Mutating a minibinder against an Enterococcus thailandicus amidase

The target is an N-acetylmuramoyl-L-alanine amidase from Enterococcus thailandicus, modelled with this sequence: MVKIINNSVCRGVAGKRVGNVKGVVIHNTWTNTTAEQEMNRLACMSAKQLEAGFAHYYADENTIVRTEDTFNRAWHVANTDGNNSYIGYEVRGNRETPKAVFLQAEQNIFWQAAQDLRFYGLPVNR

The starting binder has 89 residues: YKLPEGWKAEVKKDGDTLKVVFTDDKGRRYLATIYIDENDELNIEIKPLTSNAEFDAKVLRTIKLKADSLLKGKFKGIPKYEIIVPDND

Predicted structure:
């Protein structure tokens, strides 16, 4: 039912992770943009522009996009360990976003995060 | 909003910030930090406090709903969220 897009538009510019995945960090974008709009925005950015930040995943109520391979770092938090060891997820949503749209996007991201935790052998409850 | 049966919430005000320790019916503990930022936007940050406080989507949604209700409609719309599981201290 949810659309899945895997497109590494961030091109590994943050480098490969050193060590193991430790967990997940989930934010909302603070925008009302769709997941594909976020993907298209990132695809047009230079390596220098990407230093302003990006997550591994963006989701809206209909679509989950993986914008960077989870074996790579993202620039999704303000600390080195978080960027190196945590998978970053962004949920569509700001003040303009209807609550139902946000909650569905959040459910999609929670589903994806649970899948990734299982994949990396980390604790998760269904 | 009322917490599910068997849950506890311990609220502590730390300056302009609310820190709420949630304990679910399995004894898993999570910290929610709730504050208004310099742009007048509500922020809710959630992280685990105990090693058994794993990723659980139902638990995290419950914490978000309760945390959101603590400000009783002073803020319209969705807040900014940060959820970290597990804690990267």
């Amino acid at each position: 039912m949810v659309k899945i897009i895997n497109n590494s538009v961030c091109r590994g510019v943050a480098g490969k992770r050193v060590g193991n995945v430790k967990g997940v960090v989930i934010h909302n974008t603070w925008t009302n943009t769709t997941a594909e709009q976020e993907m298209n925005r990132l695809a047009c950015m230079s390596a220098k522009q990407l230093e302003a930040g990006f997550a591994h995943y963006y989701a809206d109520e209909n679509t989950i996009v993986r914008t960077e391979d989870t074996f790579n770092r993202a620039w999704h938090v303000a600390n080195t360990d978080g960027n190196n060891s945590y998978i970053g997820y962004e949920v569509r949503g700001n003040r303009e976003t209807p609550k139902a749209v946000f909650l569905q996007a959040e459910q999609n991201i929670f589903w994806q995060a649970a899948q990734d935790l299982r994949f990396y052998g980390l604790p998760v409850n269904r | 909003y009322k917490l599910p049966e068997g849950w506890k919430a311990e609220v502590k005000k730390d300056g302009d910030t609310l820190k709420v320790v949630f304990t679910d019916d399995k004894g898993r503990r999570y910290l929610a930090t709730i504050y208004i930022d310099e742009n007048d936007e509500l922020n809710i940050e959630i992280k685990p406090l105990t090693s058994n406080a794993e990723f659980d989507a139902k638990v995290l949604r419950t914490i978000k709903l309760k945390a959101d209700s603590l400000l009783k409609g002073k803020f319209k719309g969705i807040p900014k969220y940060e959820i970290i599981v597990p804690d990267n201290d």

The site has two neighbouring parts. One is a target strand, V24 to N28, which the binder's last strand pairs with through backbone hydrogen bonds. The other is a target helix presenting F102, E106 and F110 to the binder, with A113, A114 and L117 helping to line a hydrophobic pocket beside the strand. All structures and binding changes here are computed, and none has been measured at the bench. Each mutant is made from the running best, initially the starting design.

The first mutation is L60K, in the binder's helix, where the leucine rests against target F110. Judged against the running best, the mutant's predicted hold on the target is far looser. The lysine forms a salt bridge with target E106 but leaves F110, and binder F55 loses touch with target V24 and I26. An ion pair seems a poor exchange for that hydrophobic packing.

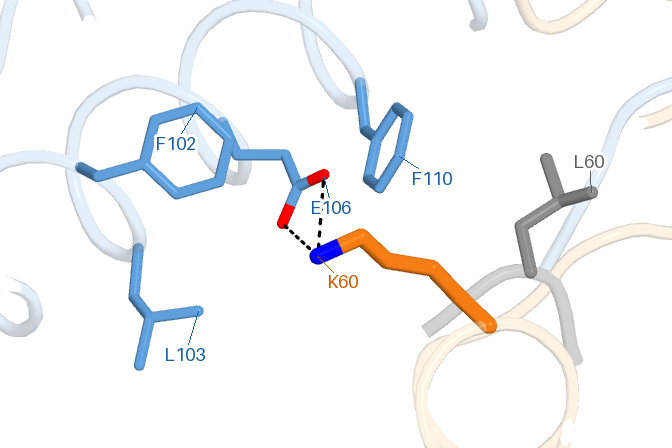
L60K, with the old side chain in gray, the new one in orange, and target F102, L103, E106 and F110 in blue. Throughout, dashed lines are the polar contacts of just the one model drawn; the discussion ignores those that don't recur across predictions.

V85M changes a residue in the binder's last strand whose backbone pairs with target V24. It is predicted to be a better binder than the running best, and M85 is carried forward. The backbone hydrogen bond remains and no new contact appears, so the contacts do not explain the gain.

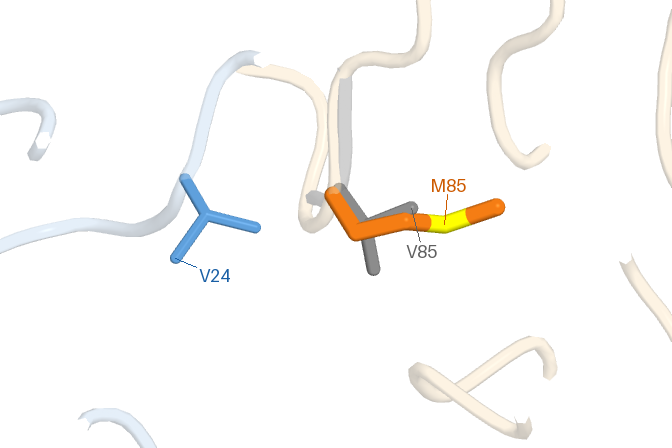
V85M beside target V24.

F55W alters a binder loop residue that sits in the pocket formed by target V24, I26, F110, A113, A114, L117 and V124, its backbone bonded to target N125. With F55W in place, the modelled target is engaged worse than by the running best. Tryptophan reaches the same residues and adds a backbone bond to target P123, while binder K64 loses its packing against target E106. The larger ring may fit only at some cost to the neighbouring interface.

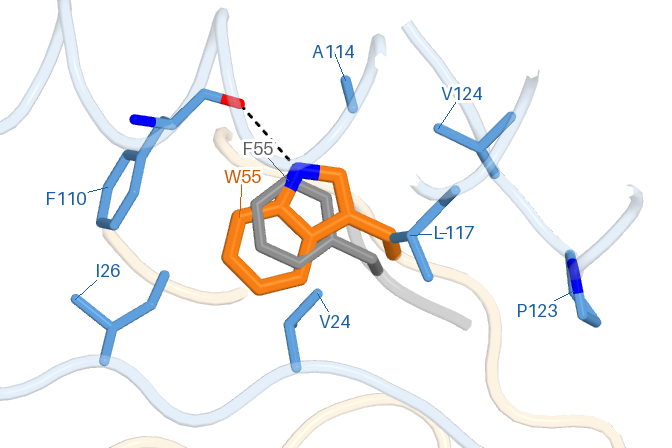
F55W among target V24, I26, F110, A114, L117, P123 and V124.

L60Y puts an aromatic ring where the binder's leucine meets target F110. From the prediction, it seems that this mutant binds less strongly than the running best. Tyrosine still touches F110, but binder K64 no longer lies against target E106. Leucine's smaller, wholly nonpolar side chain probably suits the space better.

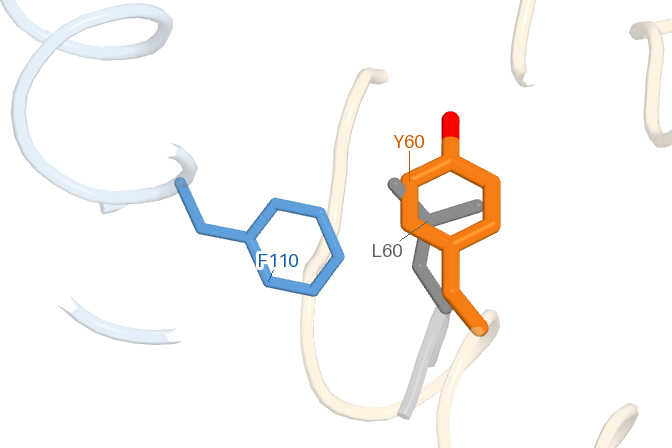
L60Y beside target F110.

L65Q changes a position on the binder's helix that has no persistent contact with the target. Predicted affinity, with the running best as reference, increases, and Q65 is kept alongside M85. The glutamine makes no lasting contact either. A polar residue might suit this part of the binder itself, but the interface offers no explanation.

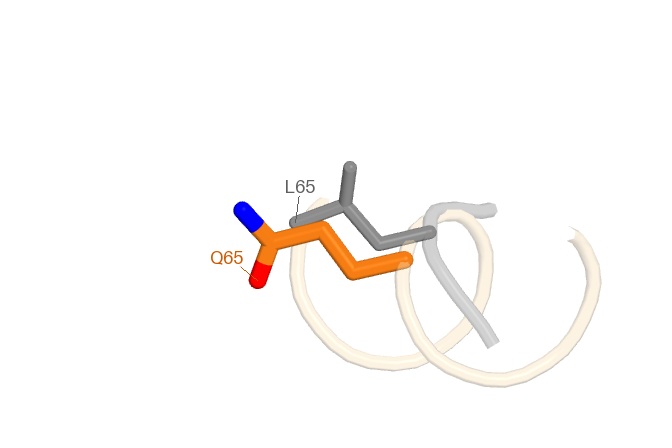
L65Q, with no target residue near enough to draw.

F55Y adds a hydroxyl to the binder ring that occupies the hydrophobic pocket. The mutant's computed hold on the target is looser than that of the running best. Tyrosine hydrogen-bonds to the backbone of target F110 and gains a backbone bond to P123, but loses contact with I26. The new bonds probably fail to repay the cost of burying a polar group.

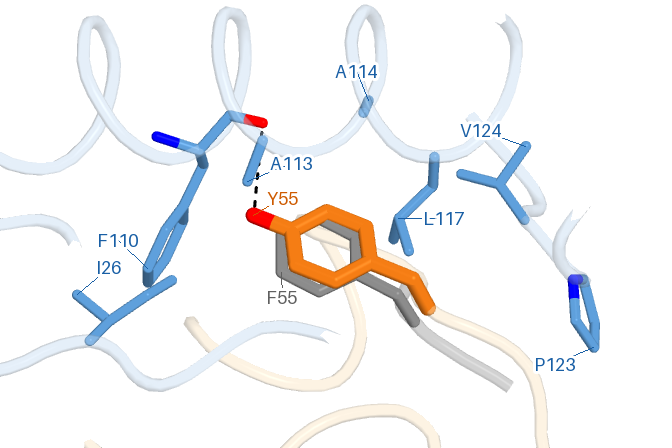
F55Y among target I26, F110, A113, A114, L117, P123 and V124.

Q65K puts a charge on the binder's helix where the glutamine has no regular target partner. The prediction puts it on par with the running best, so Q65 stays. Lysine finds no partner either, which suggests that this position accepts a long polar side chain whether neutral or positive.

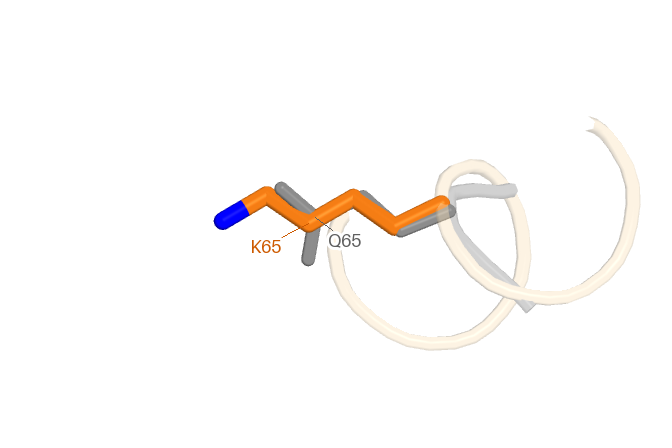
Q65K, with no target residue close enough to show.

D56E lengthens a binder loop residue that touches and hydrogen-bonds to target N125. With D56E in place, the target is predicted to be engaged worse than by the running best. Glutamate keeps the contact without the hydrogen bond, and binder E54 also comes away from N125. Since the charge is unchanged, the shorter reach of aspartate is probably what matters.

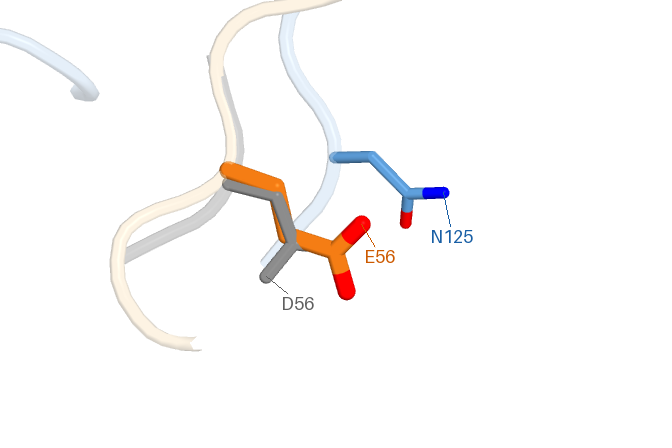
D56E beside target N125.

E41D shortens a binder strand residue that lies against target W30 and R95 and forms a salt bridge with the arginine. In the model, this mutant appears to bind less strongly than the running best. Aspartate keeps the salt bridge and the W30 contact, and hydrogen bonds appear from it to W30 and from the backbone of binder N39 to R95. The lost packing against R95 may outweigh these, though the contacts give no clear answer.

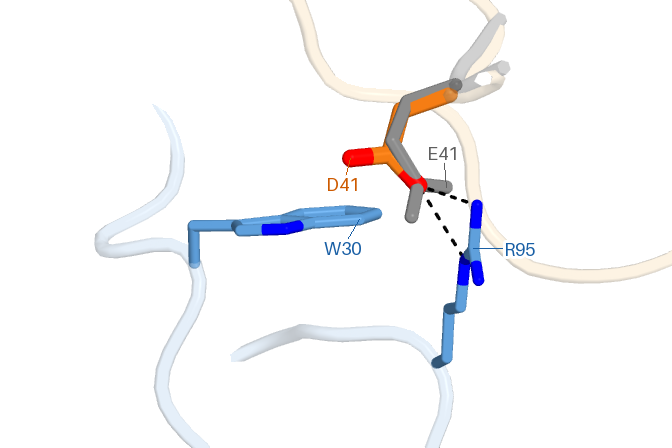
E41D with target W30 and R95.

F55I replaces the binder's ring in the pocket with a beta-branched side chain. Relative to the running best, predicted affinity decreases sharply. Isoleucine only grazes target F110, the backbone bond to N125 is gone, and binder E54, D56 and A57 all lose target contacts. It is probably too short and too differently shaped to hold this loop in place.

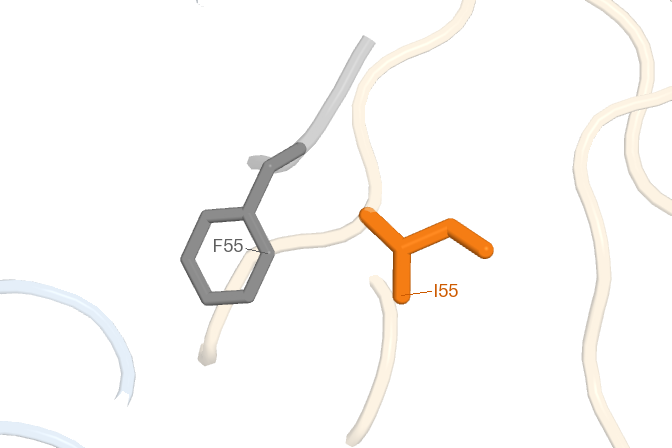
F55I, with the old binder laid onto the new pose and no target residue near enough to draw.

F55M offers the same pocket a flexible, unbranched chain in place of the ring. This is expected to be a much poorer binder than the running best. Methionine touches only target F110 and L117, and it too loses the backbone bond to N125. Hydrophobicity alone seems insufficient without the breadth of a phenyl ring.

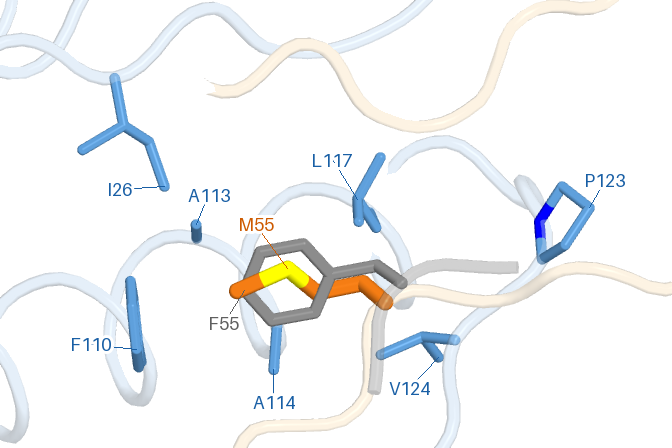
F55M with target I26, F110, A113, A114, L117, P123 and V124.

A57Y enlarges a residue of the binder's helix that sits against target F110. With the tyrosine in place, the modelled target is engaged worse than by the running best. The ring touches F110 without finding another partner, and binder E54 loses contact with target N125. The extra bulk may disturb the adjoining loop.

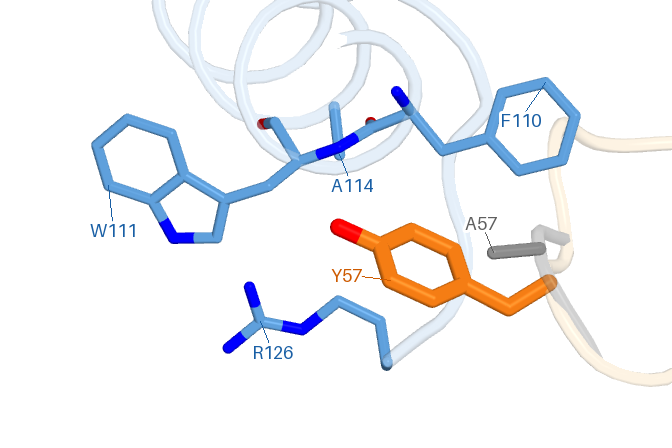
A57Y with target F110, W111, A114 and R126.

I78S changes the loop leading into the binder's last strand, where isoleucine nestles against target T97 and F102. By the prediction, the mutant seems to bind far less strongly than the running best. Serine still touches F102 but no longer reaches T97. A small polar side chain presumably leaves much of this surface uncovered.

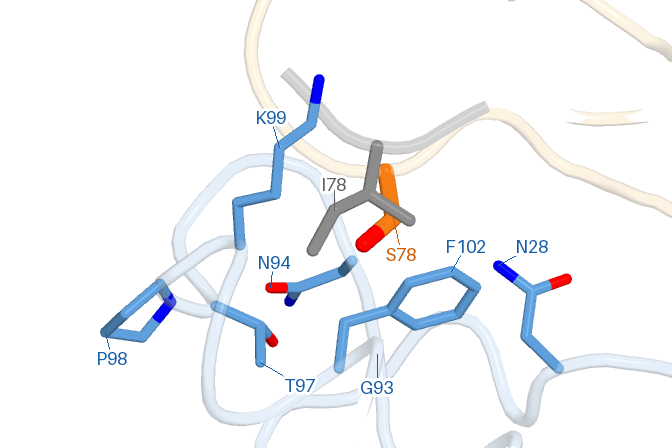
I78S with nearby target residues, including N94, T97 and F102.

Y81W alters a binder strand residue that contacts target I26, F102 and E106, hydrogen-bonds to E106, and bonds through its backbone to N28. Computed affinity decreases from that of the running best. Tryptophan keeps the N28 bond and the F102 contact but gives up I26 and E106, while binder F55 loses target V24. A salt bridge appears between binder D68 and target K99, but it apparently cannot replace the fit and the hydroxyl of tyrosine.

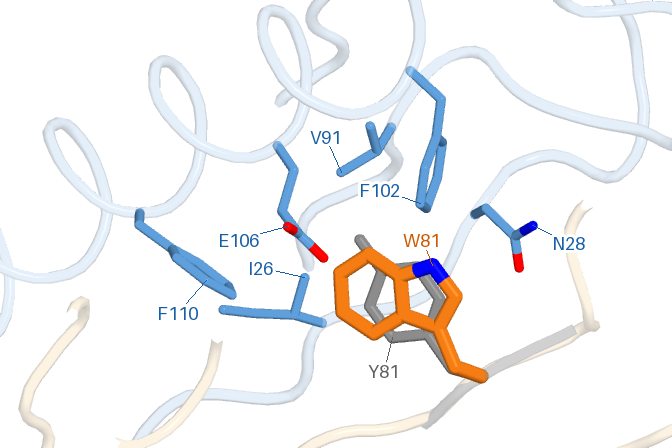
Y81W among target I26, N28, V91, F102, E106 and F110.

F55W comes up again, now in a binder carrying Q65, with the phenylalanine making the same pocket contacts as before. Judged against the running best, its predicted hold is far looser. Tryptophan again adds the backbone bond to target P123, but this time loses V24 and I26. Both results fit the idea that an indole is too large to settle well here.

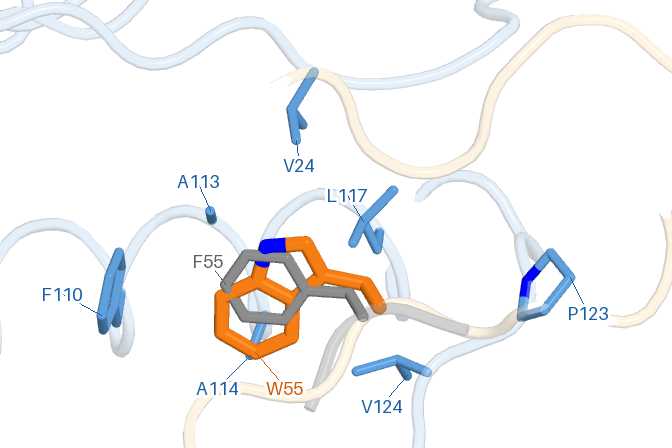
F55W with target V24, F110, A113, A114, L117, P123 and V124.

D87M changes a residue just past the binder's last strand, where aspartate only brushes target Y86. It is predicted to be a far better binder than the running best, and M87 is carried forward. Methionine lies against target G23, L122 and P123, and its backbone bonds to that of K22. The pose shifts, bringing binder K64 onto target F110, M85 onto target V24 and P86 onto target Y86. Binder E41 gives up its contact with target W30 and its salt bridge to R95, and binder E54 leaves target P123. The gain plausibly comes from extending the strand pairing and covering a nonpolar patch that a carboxylate could not use.

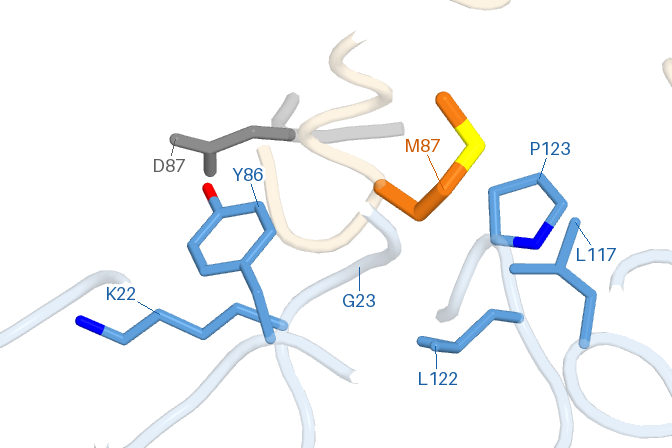
D87M among target K22, G23, Y86, L117, L122 and P123.

N52E adds a negative charge to a binder loop, at a position with no sustained target contact. With N52E in place, the target is expected to be engaged worse than by the running best. Glutamate finds no partner, yet the pose shifts. Binder E41 and E54 recover the contacts they lost with D87M, while binder K64, E82 and M85 lose their packing against target F110, V25 and V24, respectively. The effect looks indirect, perhaps a partial reversal of the previous shift.

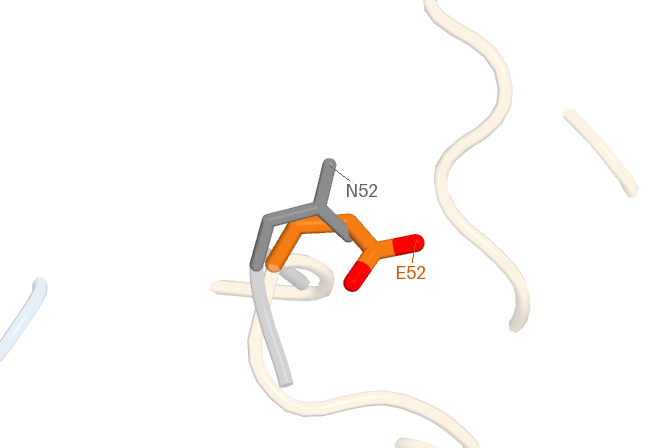
N52E, with the old binder laid onto the new pose and no target residue close enough to show.

The best design overall is L65Q/V85M/D87M, which has a confidently modelled interface and is predicted to bind far better than the start: YKLPEGWKAEVKKDGDTLKVVFTDDKGRRYLATIYIDENDELNIEIKPLTSNAEFDAKVLRTIKQKADSLLKGKFKGIPKYEIIMPMND

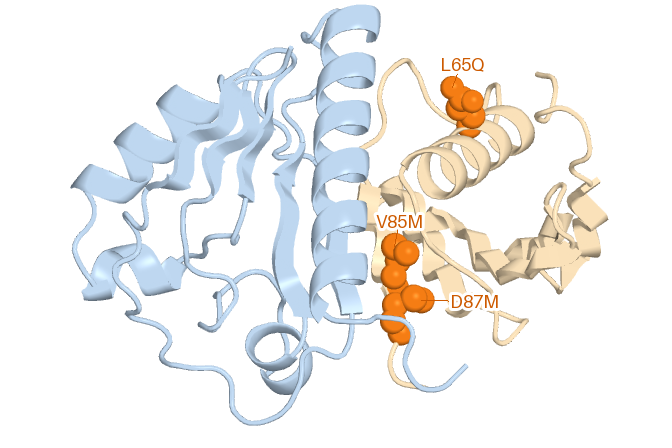
The final complex, with the target in pale blue, the binder in pale orange and the side chains of L65Q/V85M/D87M as orange spheres.

What the predictions favor against this target is a binder strand paired along target K22 to N28, with nonpolar side chains at both ends. The backbones of binder residues 79, 81, 83, 85, 87 and 88 supply the hydrogen bonds. At one end, binder I78 covers target T97 and F102, and serine is a poor substitute. At the other, methionine is preferred at 85 and especially at 87, where it reaches target L122 and P123. Between them, tyrosine at 81 touches target F102 and bonds to E106, and fares better than tryptophan.

Against target F110, the predictions favor a small residue at binder position 57 and leucine at 60, with binder K64 supplying the salt bridge to target E106. Tyrosine at 57 or 60 and lysine at 60 are best avoided. Away from the interface, position 65 does well with glutamine or lysine. At binder position 55, phenylalanine outperforms tryptophan, tyrosine, isoleucine and methionine, and binder D56 and E41 each do better than the other acid. Those comparisons precede the shift in pose, however. In the final model binder F55 touches only target P123, and D56 and E41 have no steady contacts, so these preferences may not carry over. Throughout, a new hydrogen bond or salt bridge tends not to improve predicted binding when it costs that side chain its packing.